An aspartate sits on a helix amid lysine and arginine side chains, near the middle of the site on this target, an orphan protein from bacteria. A strand and a short loop complete the surface that the binder, a nanobody, faces.

Target sequence: MKKTIALTHPKIKTARLVDSIKHDIKKYLGRERRKALPEGTDYWTFDCQFGATQETAVEVFTSEINKKIDEAVEQELTGFYVEILARAAAHKPKTDTTQND

Starting nanobody: QVQLQESGGGLVQPGGSLRLSCAASGFTVSDYLMNWVRQAPEKGLEWVSAIEPGGDYTYYKDSVKGRFTVSRDNAKNTLYLQMNSLKPEDAAQYYCAKLLIDIDGGYDYRGQGTQVTVSS

Every effect reported here rests on a computed assessment of a predicted interface, so neither structures nor outcomes are measured. Residues are numbered sequentially along each chain, not by an antibody scheme. Substitutions are always in the binder, and each trial is compared with the parent sequence, the best design so far.

## Trial 1: CDR1 and CDR3

Problem: Binder D31 forms a salt bridge with target K27, Y32 lies against target D24 and K27, and L99 touches target K3 and D24. What follows from D to Q at position 31, Y to R at 32 and L to R at 99?

Solution: Predicted binding is reduced, and no reliable pose emerges. Removing an acid and adding two arginines near the target's lysines plausibly creates repulsion.

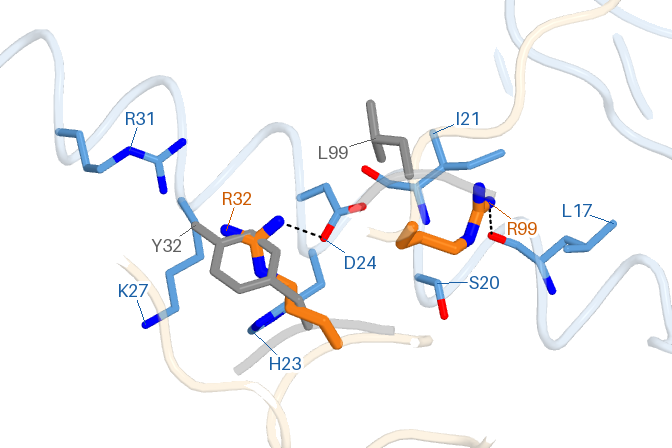
Y to R at 32 and L to R at 99 appear with old side chains gray, new ones orange and target residues, including D24 and K27, blue. Throughout, dashed lines are the polar contacts of just the one model drawn; the discussion ignores those that don't recur across predictions.

## Trial 2: Hydrophobic neighbours

Problem: Binder L100 rests on target H9 and L17, while I101 grazes the target strand. How do L to I at position 100 and I to F at 101 fare?

Solution: Predicted binding is essentially unchanged, and the parent sequence stays. Binder I100 now meets target K3 and D24, and F101 brushes that same lysine, suggesting an even trade of contacts.

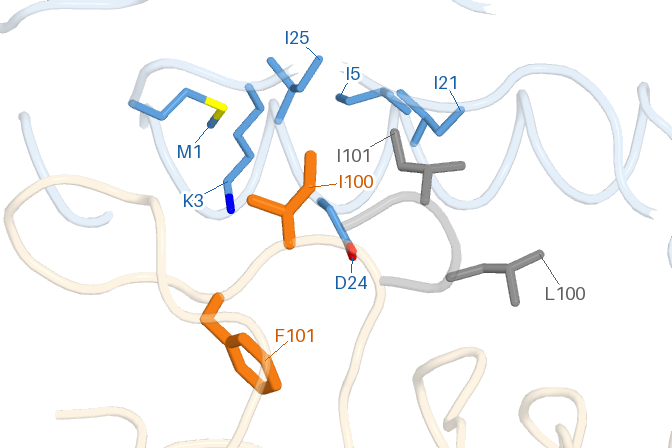
L to I at 100 and I to F at 101 are shown near target K3 and D24, with the old binder laid onto the new pose.

## Trial 3: CDR1 and CDR2

Problem: Binder Y32 covers target D24 and K27, L33 touches target I12 and S20, and E52 pairs with target R16. What about Y to Q at position 32, L to K at 33 and E to Y at 52?

Solution: The variant ranks lower. Its placement is uncertain, but losing a salt bridge and putting charge beside target I12 could both contribute.

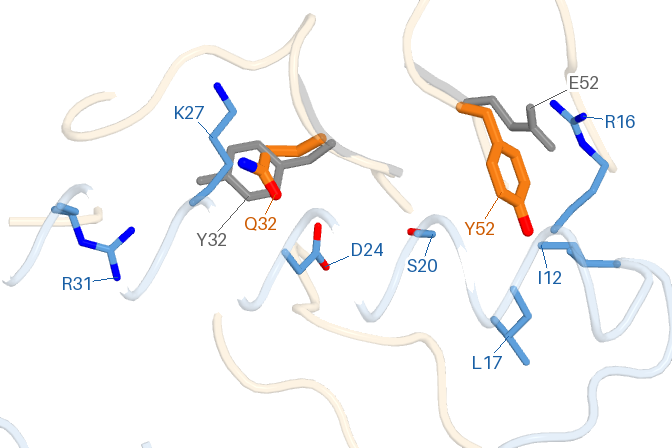
E to Y at 52 and Y to Q at 32 are overlaid on the earlier pose, near target R16, D24 and K27.

## Trial 4: Polarity in CDR3

Problem: Binder L99 sits against target K3 and D24, and D102 only skims target T4. What happens with L to N at position 99 and D to L at 102?

Solution: Computed binding goes up, and both substitutions enter the parent sequence. Binder N99 hydrogen-bonds to the backbone of target S20, and L102 lies along target K3. Binder K98 gains a salt bridge to target D24, I101 and I103 reach target H9 and A6 respectively, and binder Y57 leaves target R16. An amide may suit the polar helix face, and leucine the lysine's hydrocarbon stem, but their effects are not separated.

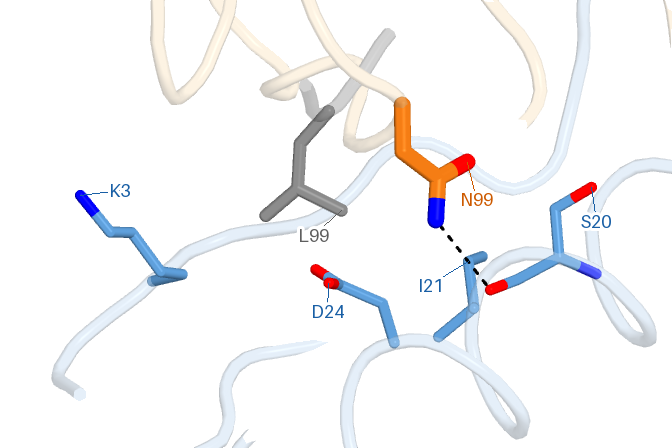
L to N at 99 is shown with target K3, S20, I21 and D24.

## Trial 5: Along CDR3

Problem: Binder N99 bonds to target S20, L100 now nestles among target I5, I21 and D24, and I103 shares a backbone hydrogen bond with target T4. What do N to Y at position 99, L to T at 100 and I to P at 103 do?

Solution: The predicted loss is large, with no dependable pose. Proline cannot donate a backbone hydrogen bond, threonine offers less hydrophobic surface and tyrosine adds bulk, so any could be responsible.

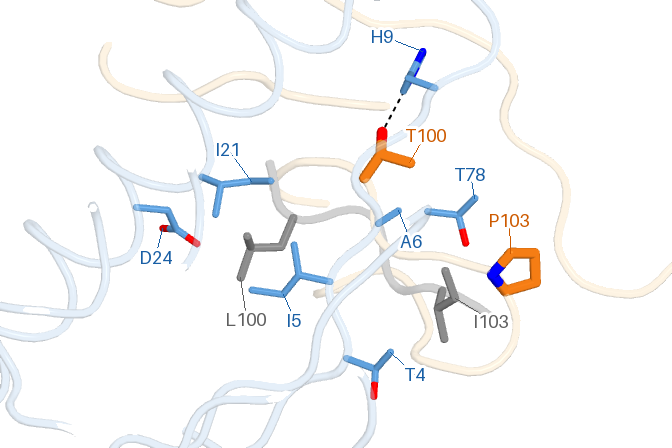
L to T at 100 and I to P at 103 are shown near target T4, I5 and I21.

## Trial 6: Facing the helix

Problem: Binder Y32 contacts target D24 and K27, and N99 bonds to target S20. How do Y to W at position 32 and N to T at 99 compare?

Solution: This design is predicted to bind worse. Binder W32 adds contact with target H23, but T99 scarcely reaches target S20. The lost hydrogen bond may outweigh the larger ring.

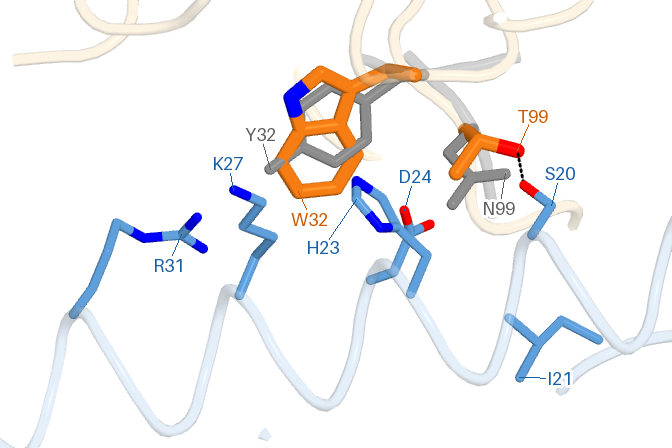
Y to W at 32 and N to T at 99 face target S20, H23 and D24.

## Trial 7: Shape and length

Problem: Binder N99 bonds to target S20, while L102 touches target K3 and D108 pairs with its charge. What comes of N to V at position 99, L to I at 102 and D to E at 108?

Solution: Computed binding goes down. Binder E108 keeps the salt bridge, but V99 and I102 make only glancing contacts. Binder L100 leaves target I5 and I21, and I101 loses its backbone bond to target A6. Asparagine's hydrogen bond may help seat the whole loop.

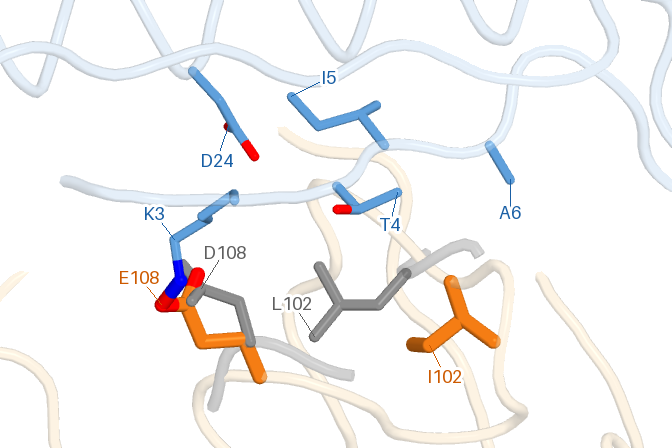
L to I at 102 and D to E at 108 are shown near target K3 and A6.

## Trial 8: Position 59

Problem: Binder Y59 leans on target K11 and I12. What does Y to M at position 59 do alone?

Solution: Predicted binding is reduced. Methionine keeps target I12 but loses K11, and binder W47 replaces binder L33 against I12. A broad ring probably spans this loop better than a flexible chain.

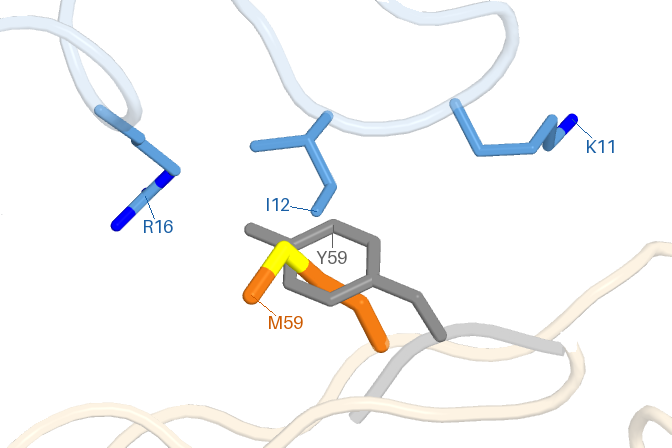
Y to M at 59 is shown with target K11, I12 and R16.

## Trial 9: A ring and a charge

Problem: Binder Y32 lies on target D24 and K27. Binder D108 pairs with target K3 but sits near the like charge of target D24. What follows from Y to L at position 32 and D to N at 108?

Solution: The variant ranks far lower and cannot be placed with confidence. Losing the ring, the salt bridge or both seems to cost more than any relief from repulsion.

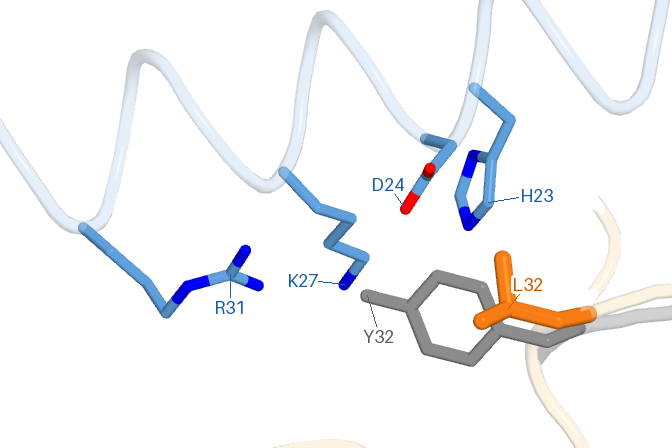
Y to L at 32 is shown with target H23, D24, K27 and R31.

## Trial 10: Position 53

Problem: Binder P53 has no consistent contact with the target. What is the effect of P to R at position 53?

Solution: Predicted binding is improved, and R53 joins the parent sequence. It forms a salt bridge with target D19 and lies against target H23, while binder L33 gains contact with target S20. The long, positive side chain likely helps by reaching an acid that proline cannot.

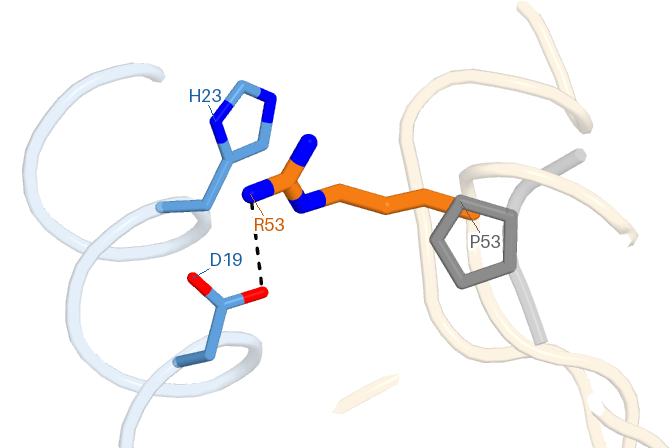
P to R at 53 is shown with target D19 and H23.

## Trial 11: CDR2 and CDR3

Problem: Binder R53 pairs with target D19, and I101 touches target H9 while bonding to the backbone of target A6. What about R to E at position 53 and I to N at 101?

Solution: Computed binding drops sharply, leaving no trustworthy pose. Glutamate probably repels target D19, and asparagine may sacrifice hydrophobic contact.

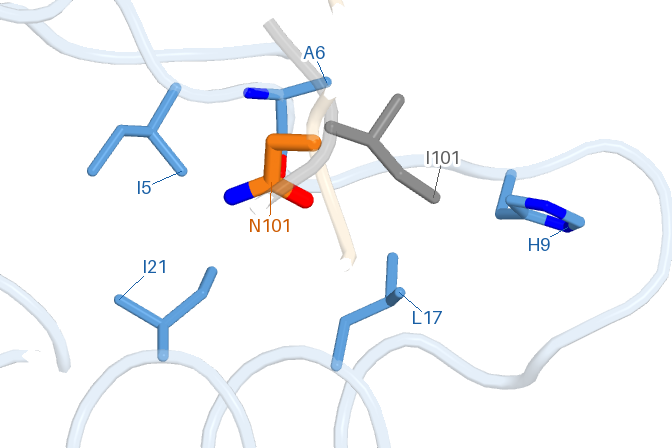
I to N at 101 is shown near target A6, H9 and L17.

## Trial 12: A smaller side chain

Problem: Binder I101 meets target A6 through its backbone and also rests against target H9. How does I to V at position 101 fare?

Solution: It ranks about level, so the parent sequence stays. The target H9 contact disappears while the backbone bond survives, suggesting that this side-chain contact adds little.

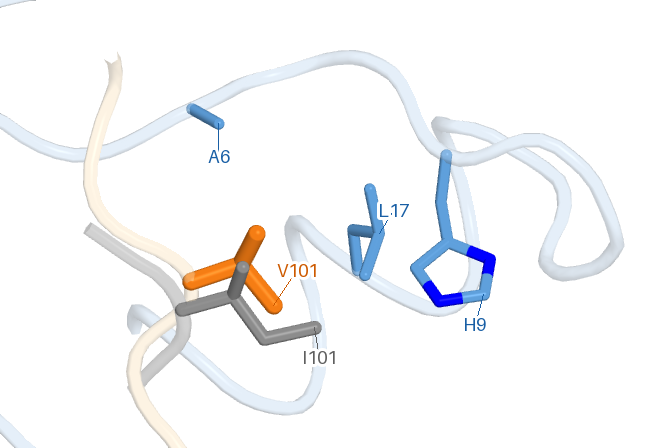
I to V at 101 is shown with target A6, H9 and L17.

## Trial 13: Across the site

Problem: Binder R53 engages target D19 and H23, Y59 covers target K11 and I12, and L102 touches target K3. What happens with R to S at position 53, Y to F at 59 and L to Y at 102?

Solution: The design is predicted to bind much worse, and its pose is unresolved. Losing the salt bridge is a likely contributor, though the missing hydroxyl at 59 or added bulk at 102 may matter too.

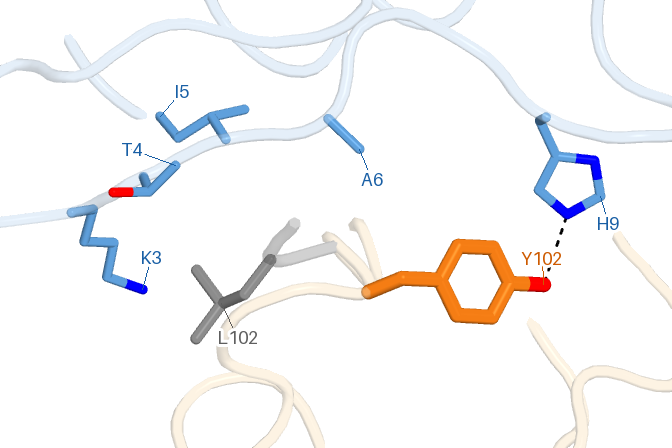
L to Y at 102 is shown near target K3, T4 and I5.

## Trial 14: A larger side chain

Problem: Binder I101 still contacts target A6 and H9. What does I to F at position 101 do?

Solution: Predicted binding holds roughly steady, and the parent sequence keeps isoleucine. Phenylalanine preserves both contacts, so this position appears to accept hydrophobic residues of different sizes.

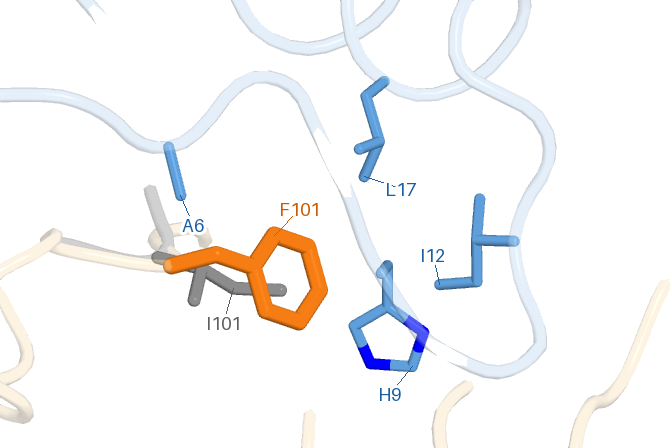
I to F at 101 is shown with target A6, H9, I12 and L17.

## Trial 15: Two aspartates and a ring

Problem: Binder E52 both lies against and pairs with target R16, Y59 covers target K11 and I12, and I101 meets target A6 and H9. What results from E to D at position 52, Y to D at 59 and I to F at 101?

Solution: The result is a predicted loss. Binder D52 retains only the salt bridge, and D59 loses target I12, although binder F101 and W47 now reach it. Since phenylalanine alone is neutral, the shorter CDR2 side chains are the likelier cause.

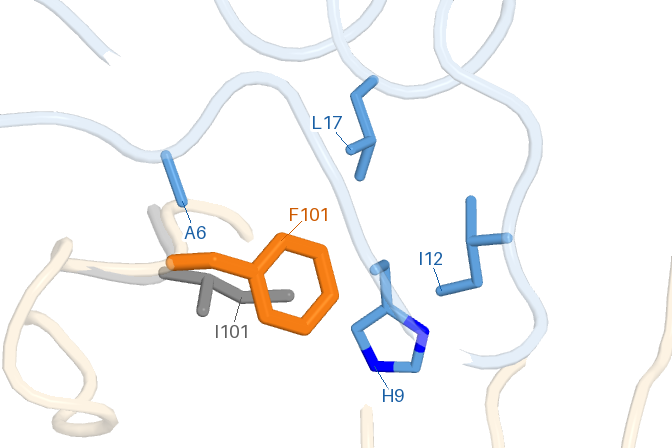
I to F at 101 is drawn in this variant beside target A6, H9, I12 and L17.

## Trial 16: Three adjacent positions

Problem: Binder L100 sits among target I5, I21 and D24, I101 meets target A6 and H9, and L102 touches target K3. How do L to F at position 100, I to F at 101 and L to I at 102 fare?

Solution: The variant ranks higher, and all three substitutions are kept. Binder F100 adds target S20, F101 shifts its packing from target H9 to A6, I102 stays on target K3, and I103 gains target I5. The ring at 100 may better fill the space between strand and helix, but no variant isolates it.

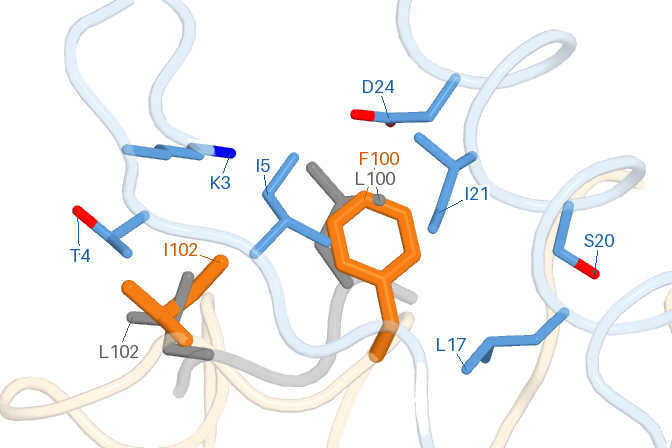
L to F at 100 and L to I at 102 are shown near target K3, I5, S20 and I21.

## What the target wants

Trial 16 gives the best design overall. It is predicted to bind far better than the start, with moderate confidence in the modelled interface.

Final sequence: QVQLQESGGGLVQPGGSLRLSCAASGFTVSDYLMNWVRQAPEKGLEWVSAIERGGDYTYYKDSVKGRFTVSRDNAKNTLYLQMNSLKPEDAAQYYCAKNFFIIDGGYDYRGQGTQVTVSS

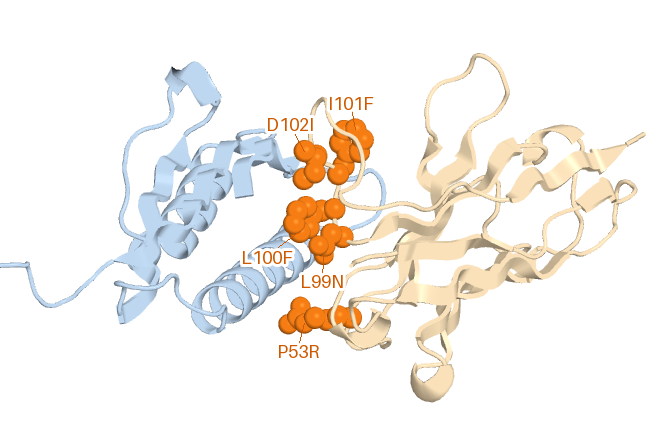
The final complex shows the target pale blue, the binder pale orange and side chains that differ from the start as orange spheres.

The predictions favor a hydrophobic stretch at binder positions 100 to 103, with F100 against target I5 and I21, and the backbones of 101 and 103 bonded to the target strand. Position 101 accepts valine, isoleucine or phenylalanine. Asparagine is favored at 99, where it hydrogen-bonds to target D24 in the final design.

Around this core, the favored designs keep tyrosines at binder positions 32 and 59 and complement the target's charges: binder R53 meets target D19, while binder D31, E52, D62 and D108 meet target K27, R16, K11 and K3 respectively.

The predictions argue against new positive charge near the target's lysines, proline in the strand-pairing segment, and removing those tyrosines, N99 or the salt bridges. Most of these cautions come from combined substitutions, so the clearest single-position evidence is for arginine at 53 and tyrosine at 59.